Q: The target is a bacterial Asn/Gln amidotransferase domain-containing protein.

Target sequence: MVVIKRLVKQRQDSIEQFTAGGRADLAQAEEAEMAILKTYLPAEMPTDQIKAIALAKKTELGINDRAKIGILVGAVMKETKGQTDGKIVKEIVESLF

Starting minibinder sequence: SGALLRELREILREMRRLVESDEVFFEEFDEARRQFYRVLFEAEDAGDDPERIEEAIADFMRIRRDFSRKVILKALAQ

A model of the two together, with the target as the first chain:
């Protein structure tokens, strides 16, 4: 499963590269392949559940400073035990400040 | 320029070799993939033949699909 997550990350990078290169058509093809890869991974945790965990951890650790977002992201990633995308966690955590 | 198109073909040949090997050369394949993007966009910027560029892209996408299949099959075999 770890290696399949690595493939997903490679597809995410490819989407960024083709998008930056003006090739939205190829980025779209990469998205389709990434969706197939994701079917081999455990179901992702719902966004509302991730946000609840992030809020609880923010309060528990006393984090109110945007400079400490990385600490909060790390704590949330540990709590979700790989059931979440790190980019999604970061976006949710950032939304709390 | 024919040099950039030739370089794309060489990168694709290396990627195909990695897919066809008995082992999974994940880091080597990922490096070749990154090199392909760099050379591809240089060839586009240089105005190289669009048909040859699209052929290279089609091969690239097929080879990457084959690599993913190999990795998935090996992961599921455990």
């Amino acid at each position: 499963m770890v290696v399949i997550k690595r493939l997903v990350k490679q597809r995410q990078d490819s989407i960024e590269q083709f998008t930056a290169g003006g090739r939205a058509d190829l980025a779209q093809a990469e998205e389709a392949e990434m969706a197939i890869l994701k079917t081999y991974l455990p179901a992702e945790m719902p966004t509302d559940q991730i946000k609840a965990i992030a809020l609880a951890k923010k309060t528990e650790l006393g984090i109110n400073d945007r400079a400490k977002i990385g600490i909060l992201v790390g704590a949330v990633m540990k709590e979700t035990k790989g059931q979440t995308d790190g980019k999604i966690v970061k976006e949710i955590v950032e939304s709390l400040f | 320029s024919g040099a950039l198109l030739r370089e794309l073909r060489e990168i694709l040949r290396e990627m195909r070799r990695l897919v066809e090997s008995d082992e999974v050369f994940f880091e080597e394949f990922d490096e070749a993939r990154r090199q392909f993007y760099r050379v591809l966009f240089e060839a586009e910027d240089a105005g190289d033949d669009p048909e040859r560029i699209e052929e290279a892209i089609a091969d690239f996408m097929r080879i990457r699909r084959d690599f993913s299949r190999k990795v998935i099959l090996k992961a599921l075999a455990q």

A: All structures and outcomes here are computed predictions, not experimental measurements.

Q: The first swap is E28P, in binder helix 2. The starting design has no reliable pose, so Glu28's contacts are unknown. What is the expected effect on binding?

A: It is expected to enhance binding, and this design becomes the current lead. The binder now adopts a defined pose, although Pro28 makes no consistent target contact. Proline may act by restricting the local backbone.

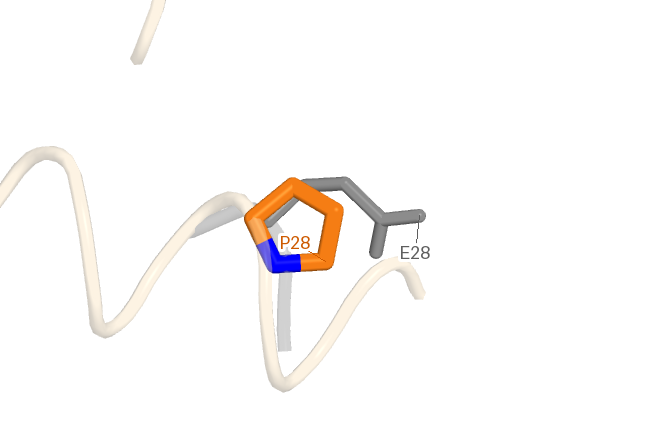
Close-up of E28P, with the old side chain gray and the new one orange; target residues, blue in close-ups, are too distant to appear. Only one of the repeated predictions is pictured each time, with dashes for its possible hydrogen bonds; some don't hold up in repeat predictions, and the text doesn't count them.

Q: In helix 3, Ser68 hydrogen-bonds to target Arg11. Does S68F reduce predicted affinity?

A: Yes, predicted affinity decreases, so serine stays. The variant has no reliable pose, perhaps because a bulky ring does not fit here.

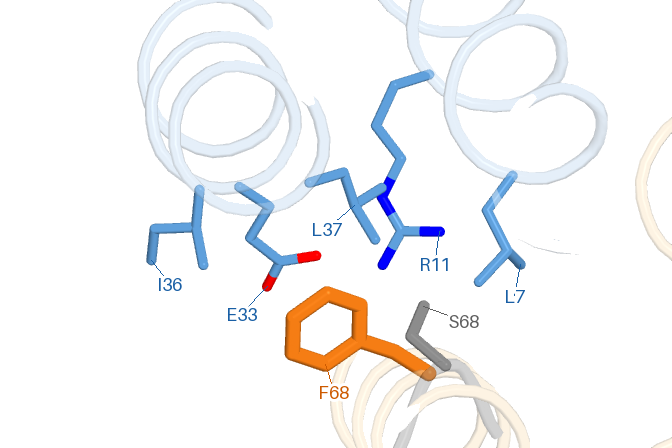
S68F beside target Leu7, Arg11, Glu33, Ile36 and Leu37.

Q: E54Q, R65L and S68M come together in helix 3. Glu54 and Arg65 form salt bridges with target Arg23 and Glu33 respectively, and Ser68 hydrogen-bonds to target Arg11. Does this design retain, exceed or fall short of the current lead's modelled binding?

A: It is predicted to fall short and is dropped. The binder cannot be placed with confidence. Lost charge pairing or crowding at position 68 could be responsible, but the effects cannot be separated.

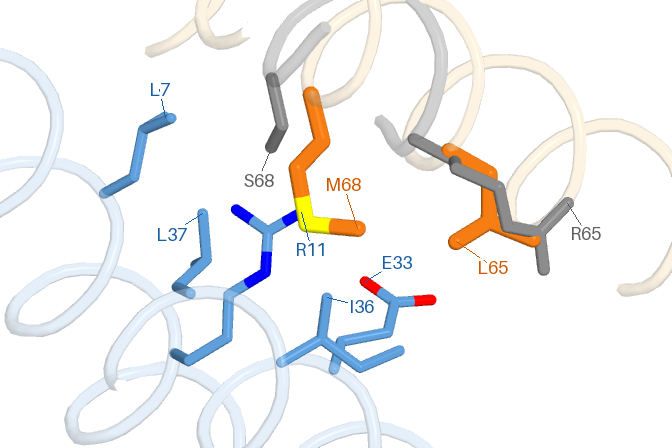
S68M and R65L with target Leu7, Arg11, Glu33, Ile36 and Leu37.

Q: In helix 2, Phe26 rests against target Arg6, Leu7 and Gln10. In helix 3, Ile57 meets target Leu26, and Ile72 meets target Ile4, Leu37 and Tyr40. What is expected from F26H, I57W and I72L together?

A: They are expected to diminish binding, and none is kept. No dependable pose emerges. Reshaping several hydrophobic contacts at once may spoil the fit, though no single swap can be blamed.

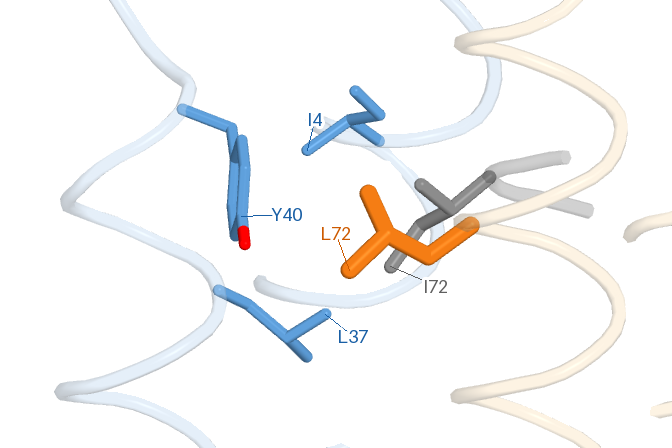
I72L with target Ile4, Leu37 and Tyr40.

Q: S68G removes the side chain that hydrogen-bonds to target Arg11. Does computed affinity drop?

A: Yes, it is predicted to drop, and the current lead stands. The pose is again uncertain. Glycine's flexibility may destabilize helix 3, so the missing hydrogen bond need not be the cause.

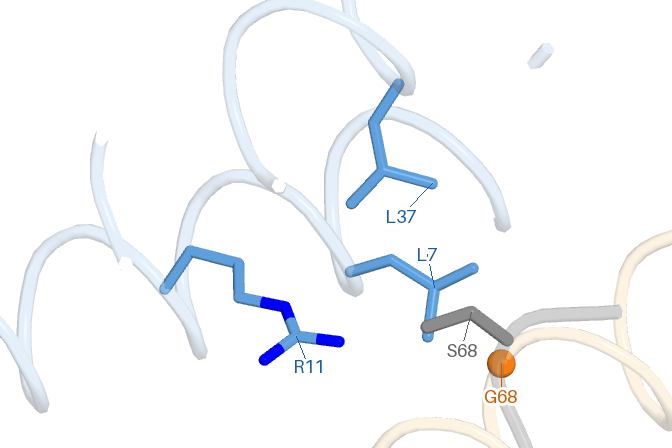
S68G near target Leu7, Arg11 and Leu37.

Q: Arg64, in helix 3, hydrogen-bonds to target Ser14 and forms a salt bridge with target Glu30, but lies against the target's similarly charged Arg11. How does R64Q compare with the current lead?

A: Its predicted binding exceeds the lead's, so it takes over. Gln64 still touches target Arg11 and hydrogen-bonds to Ser14 and Glu30, plausibly easing repulsion while keeping polar contacts. Binder Arg33 trades its salt bridge with target Asp13 for hydrogen bonds to Ser14 and the Gln10 backbone. Binder Ser68 loses its bond to target Arg11 and settles against Leu7.

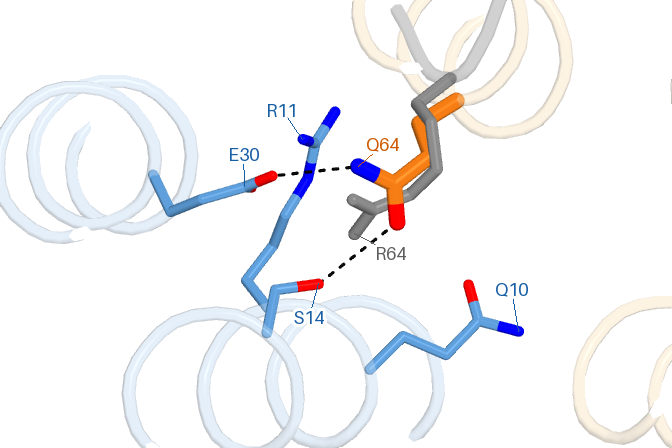
R64Q among target Gln10, Arg11, Ser14 and Glu30.

Q: Met61, in helix 3, sits against target Phe18, Leu26 and Glu30. What should M61F do to binding?

A: It is expected to enhance binding and joins the current lead. Phe61 contacts target Phe18, Ala29 and Glu30, and its rigid ring may fill this largely hydrophobic patch better than flexible methionine. The gain comes even though binder Gln64 loses its bond to target Ser14 and binder Asp30 approaches the target's negative Asp13.

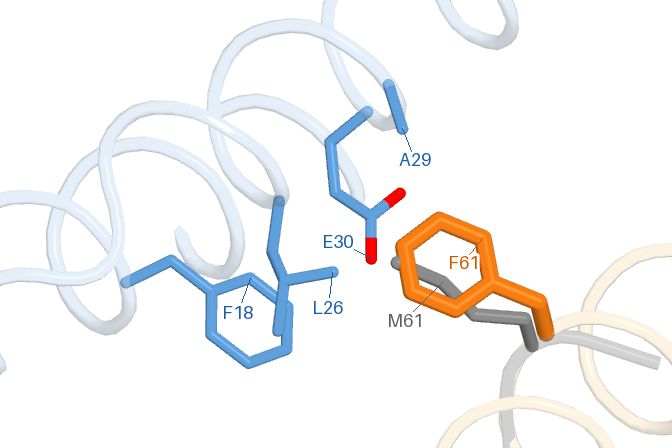
M61F with target Phe18, Leu26, Ala29 and Glu30.

Q: Binder Gln64 touches target Arg11 and hydrogen-bonds to Glu30. Does Q64D reduce predicted affinity?

A: Yes, predicted affinity falls sharply, and the swap is rejected. Asp64 gains a salt bridge with target Arg11 but puts negative charge beside target Glu30, a repulsion that may outweigh it. Binder Phe60 also loses contact with target Phe18. Contacts gained by Phe61 with target Leu26 and by Ser68 with target Arg11 do not compensate.

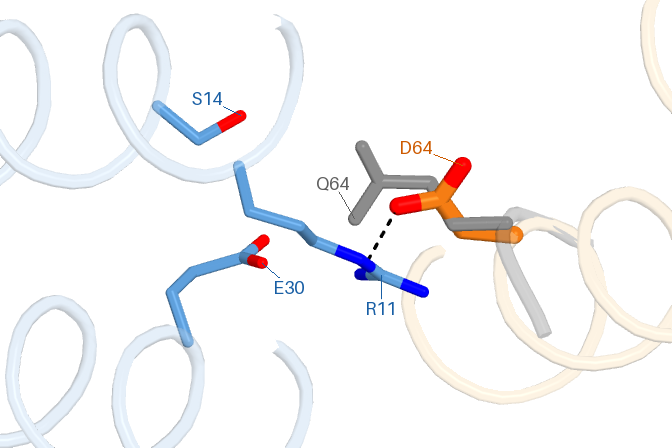
Q64D with target Arg11, Ser14 and Glu30.

Q: The next design combines R33Q, Y37W and F61L. In helix 2, Arg33 hydrogen-bonds to target Ser14 and the Gln10 backbone, while Tyr37 bonds to target Ser14 and lies against Gln17 and Phe18. Binder Phe61 meets target Phe18, Ala29 and Glu30. Does modelled binding match, exceed or fall short of the current lead's?

A: Modelled binding falls far short, so the lead is unchanged. Gln33 only grazes target Gln10, and Leu61 scarcely reaches target Leu26 and Glu30. Trp37 contacts target Asp13, Ser14 and Gln17 without the hydrogen bond. These positions all give up a bond to target Ser14 or contact with Phe18, which probably matters more than the contacts gained along helix 3, but each swap's share is unknown.

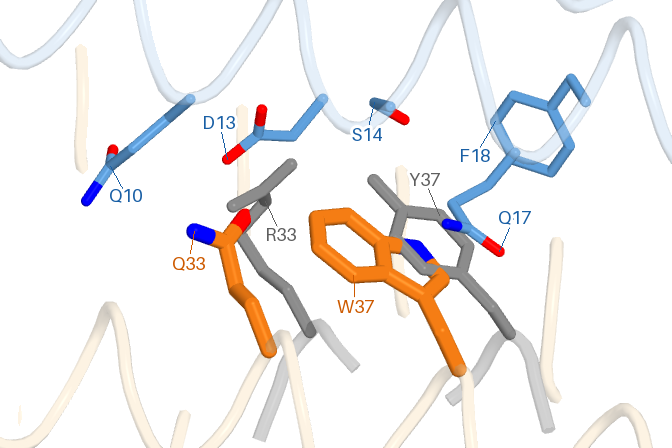
Y37W and R33Q with target Gln10, Asp13, Ser14, Gln17 and Phe18.

Q: What is expected from Y37H, L40F and Q64R? Binder Tyr37 engages target Ser14, Gln17 and Phe18, and Leu40, on the same binder helix, just brushes that Phe18. Binder Gln64 touches target Arg11 and bonds to Glu30.

A: Together they are expected to enhance binding, and all enter the current lead. His37 preserves tyrosine's contacts, including the hydrogen bond, while Phe40 reaches target Phe18 and Leu26. Arg64 regains its target Ser14 bond and Glu30 salt bridge, still beside positive Arg11. Binder Arg33 pairs with target Asp13 again, and binder Glu44 leans on target Arg23.

Fuller hydrophobic packing is a plausible reason, but no swap is isolated. Since glutamine fares better at position 64 in an earlier design, arginine may either suit these surroundings or be carried by the other swaps.

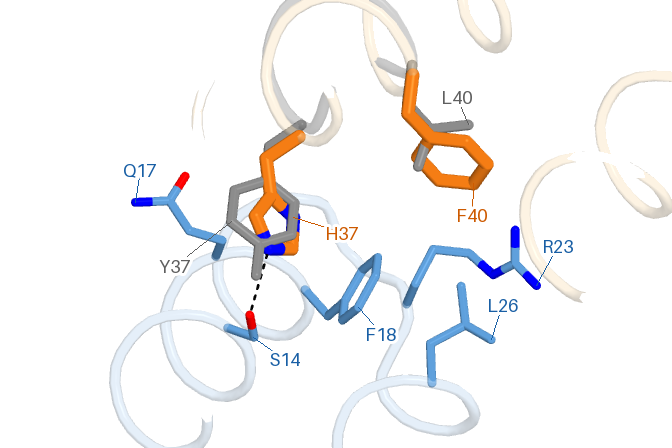
Y37H and L40F with target Ser14, Gln17, Phe18, Arg23 and Leu26.

Q: Gln35, in helix 2, has no lasting target contact. Does Q35R lower computed affinity?

A: No, computed affinity seems steady, and the lead keeps glutamine. Arg35 finds no regular partner either, which probably explains why the added charge matters little.

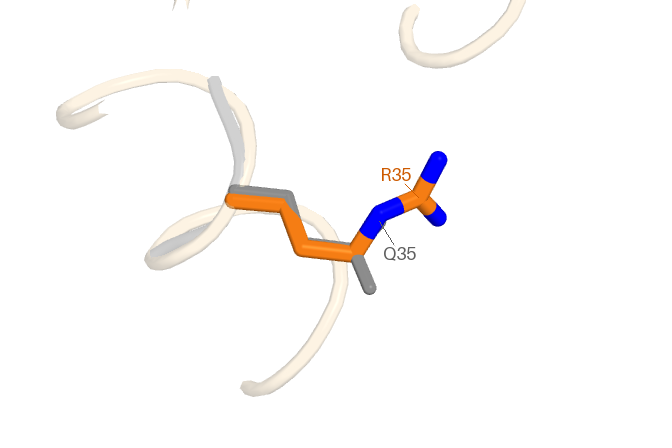
Q35R, with no target residue near enough to draw.

Q: Ala32, on the same helix, also lacks a consistent contact. Does A32L retain, exceed or fall short of the current lead's predicted binding?

A: It is predicted to retain it but is not adopted. Leu32 stays off the interface, so its extra hydrophobic surface apparently has nothing on the target to cover.

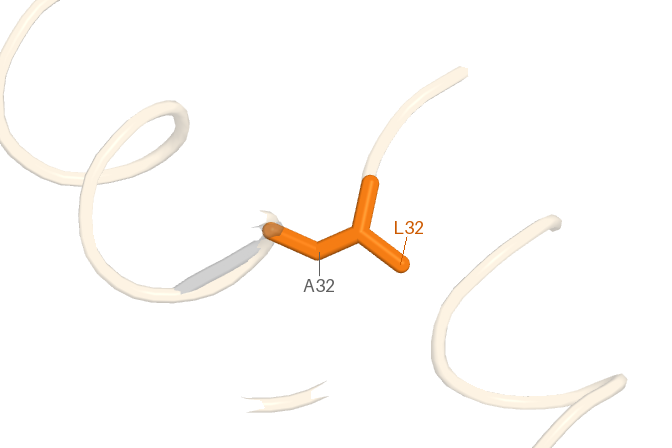
A32L, with no target residue within drawing range.

Q: Binder Phe26, in helix 2, now lies against target Val3, Arg6 and Leu7. What is the expected effect of F26L?

A: It is expected to diminish binding greatly, so phenylalanine stays. With no trustworthy pose, the variant offers no contacts to explain the loss. Branched leucine may fit this patch less well than a flat ring while adding no polar interaction in return.

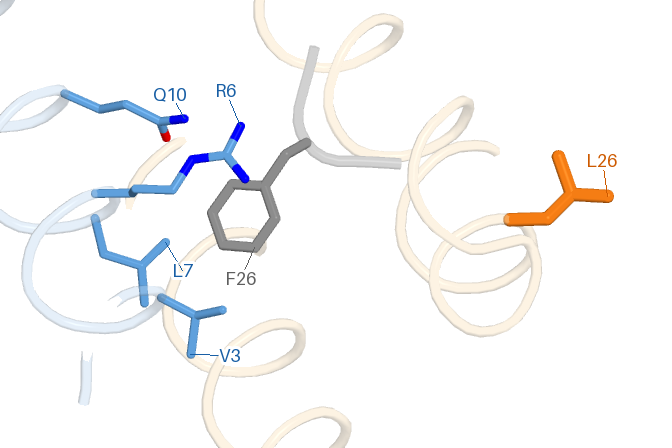
F26L laid onto the earlier design's pose, with target Val3, Arg6, Leu7 and Gln10.

Q: Glu27, in helix 2, forms a salt bridge with target Arg6. Does E27D reduce predicted affinity?

A: No, predicted affinity seems steady, and the current lead stands. Asp27 makes the same bridge, suggesting that either length of acidic side chain can reach.

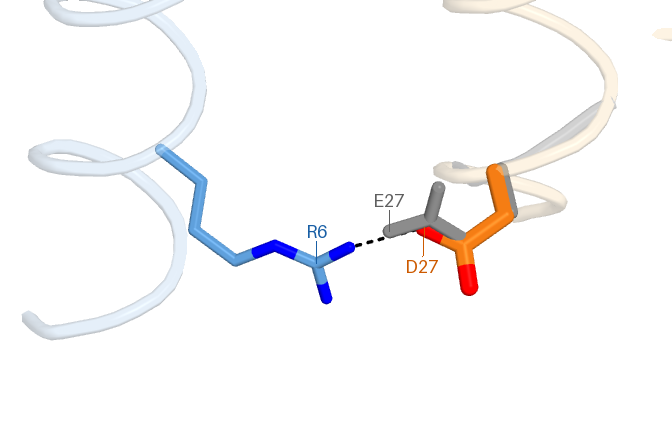
E27D beside target Arg6.

Q: A56L, R62Q and S68A all lie in helix 3. Ala56 and Arg62 have no regular target partners, and Ser68 now only skims target Leu7, Arg11 and Leu37. How does this design compare with the current lead?

A: It retains about the same modelled binding, and none of the swaps is carried forward. Leu56 and Gln62 remain off the interface, while Ala68 brushes target Leu7 and Leu37. Binder Phe61 and Arg65 gain packing against target Glu33, with no evident benefit. The swapped side chains probably touch too little of the target to matter much.

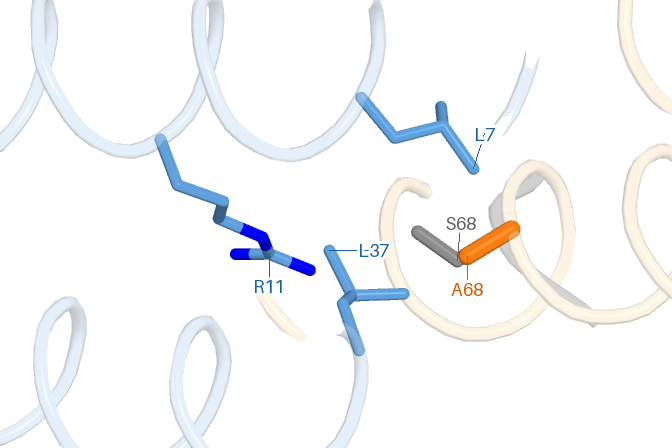
S68A from the combined design, with target Leu7, Arg11 and Leu37.

Q: What is expected from S68A alone, replacing the serine that lightly touches target Leu7, Arg11 and Leu37?

A: Essentially no effect on binding is expected, and the lead keeps serine. Ala68 stays in light contact with target Leu7 and Leu37, so the hydroxyl appears dispensable here. Given the earlier losses with glycine and phenylalanine, this position seems to suit a small side chain that supports the helix better than glycine does.

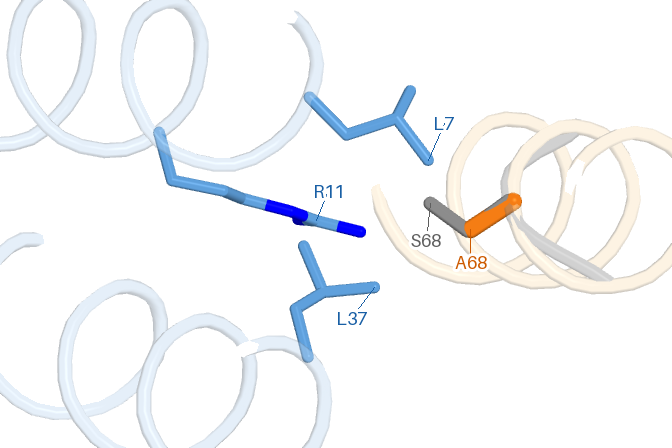
S68A alone, with target Leu7, Arg11 and Leu37.

Q: F26D puts an acid in place of the ring that meets target Val3, Arg6 and Leu7. Does it reduce computed affinity?

A: No, computed affinity seems steady, and the current lead keeps Phe26. Asp26 touches target Val3 and forms a salt bridge with target Arg6. Binder Ser68 also gains a hydrogen bond to target Arg11, and binder Ile72 meets target Leu37. The charge pair may make up for the lost ring, something leucine cannot offer.

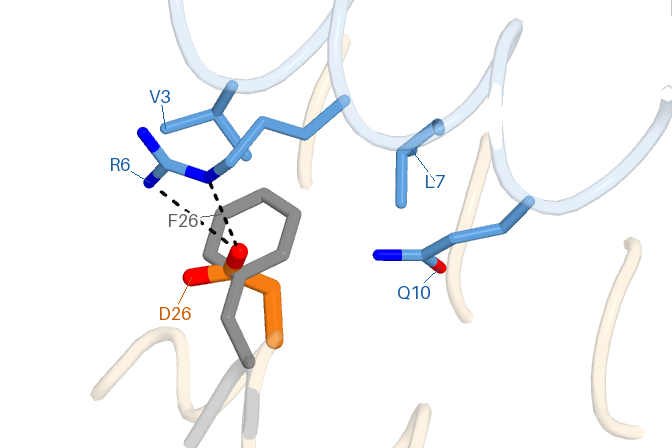
F26D with target Val3, Arg6, Leu7 and Gln10.

Q: Glu54, in helix 3, forms a salt bridge with target Arg23. Does E54D retain, exceed or fall short of the current lead's predicted binding?

A: It is predicted to retain it, and the lead is unchanged. The shorter Asp54 loses the bridge and has no lasting target contact. Binder Phe40 now rests against target Arg23, while binder Glu44 loses its packing there. Either the bridge contributes little or this rearrangement offsets its loss.

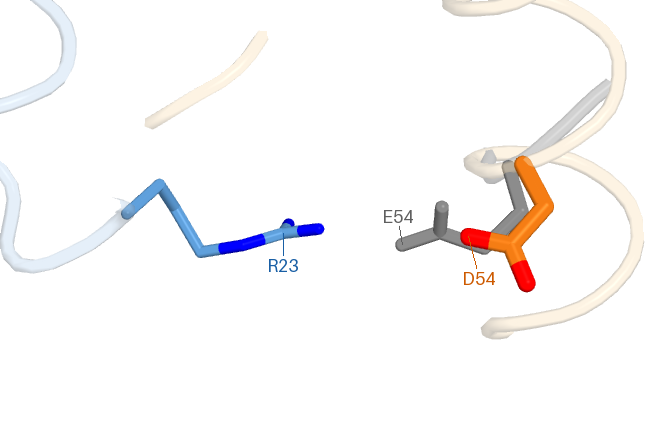
E54D near target Arg23.

Q: Which design is best overall?

A: It is the one formed when Y37H, L40F and Q64R join the lead. It differs from the start by E28P, Y37H, L40F and M61F, with position 64 back to arginine. Its predicted binding is far better than the starting design's, and its interface is modelled with confidence.

Final sequence: SGALLRELREILREMRRLVESDEVFFEPFDEARRQFHRVFFEAEDAGDDPERIEEAIADFFRIRRDFSRKVILKALAQ

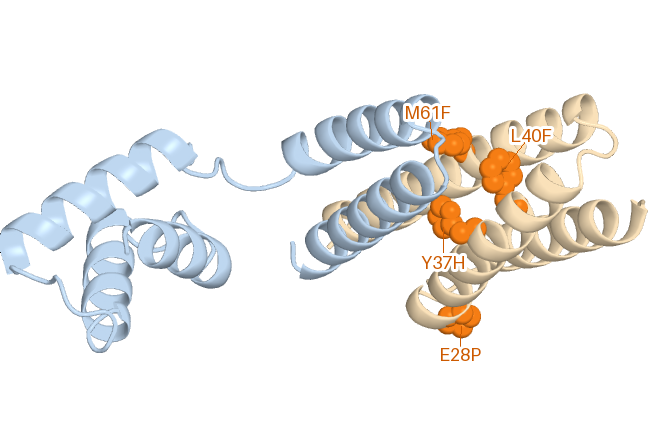
The whole final complex, with the target pale blue, the binder pale orange and the side chains that differ from the start as orange spheres.

Q: What does this target want from a binder?

A: The predictions favor a cluster of aromatic and hydrophobic side chains around target Phe18 and nearby Leu26, supplied by binder His37, Phe40, Phe41, Ile57, Phe60 and Phe61. Within it, only phenylalanine at 61 shows a gain on its own. Position 37 seems to suit a ring that also hydrogen-bonds to target Ser14, as histidine and tyrosine do. Binder Phe26, Phe67 and Val71 cover a second patch around target Val3 and Leu7, and binder Ile72 meets target Tyr40.

Complementary charges surround these patches. Binder Glu27 pairs with target Arg6, Arg33 with target Asp13, Glu44 and Glu54 with target Arg23, Arg64 with target Glu30, and Arg65 with target Glu33. Aspartate is tolerated at 27 and 54. Proline is favored at 28, for reasons the contacts do not explain.

On the binder, the predictions favor arginine or glutamine at 64 and strongly disfavor aspartate there, beside target Glu30. Position 26 accepts phenylalanine for packing or aspartate for charge pairing, but not leucine. Position 68 suits serine or alanine, while glycine and bulky side chains are best avoided, as are combined swaps that give up both target Ser14 bonds and Phe18 packing.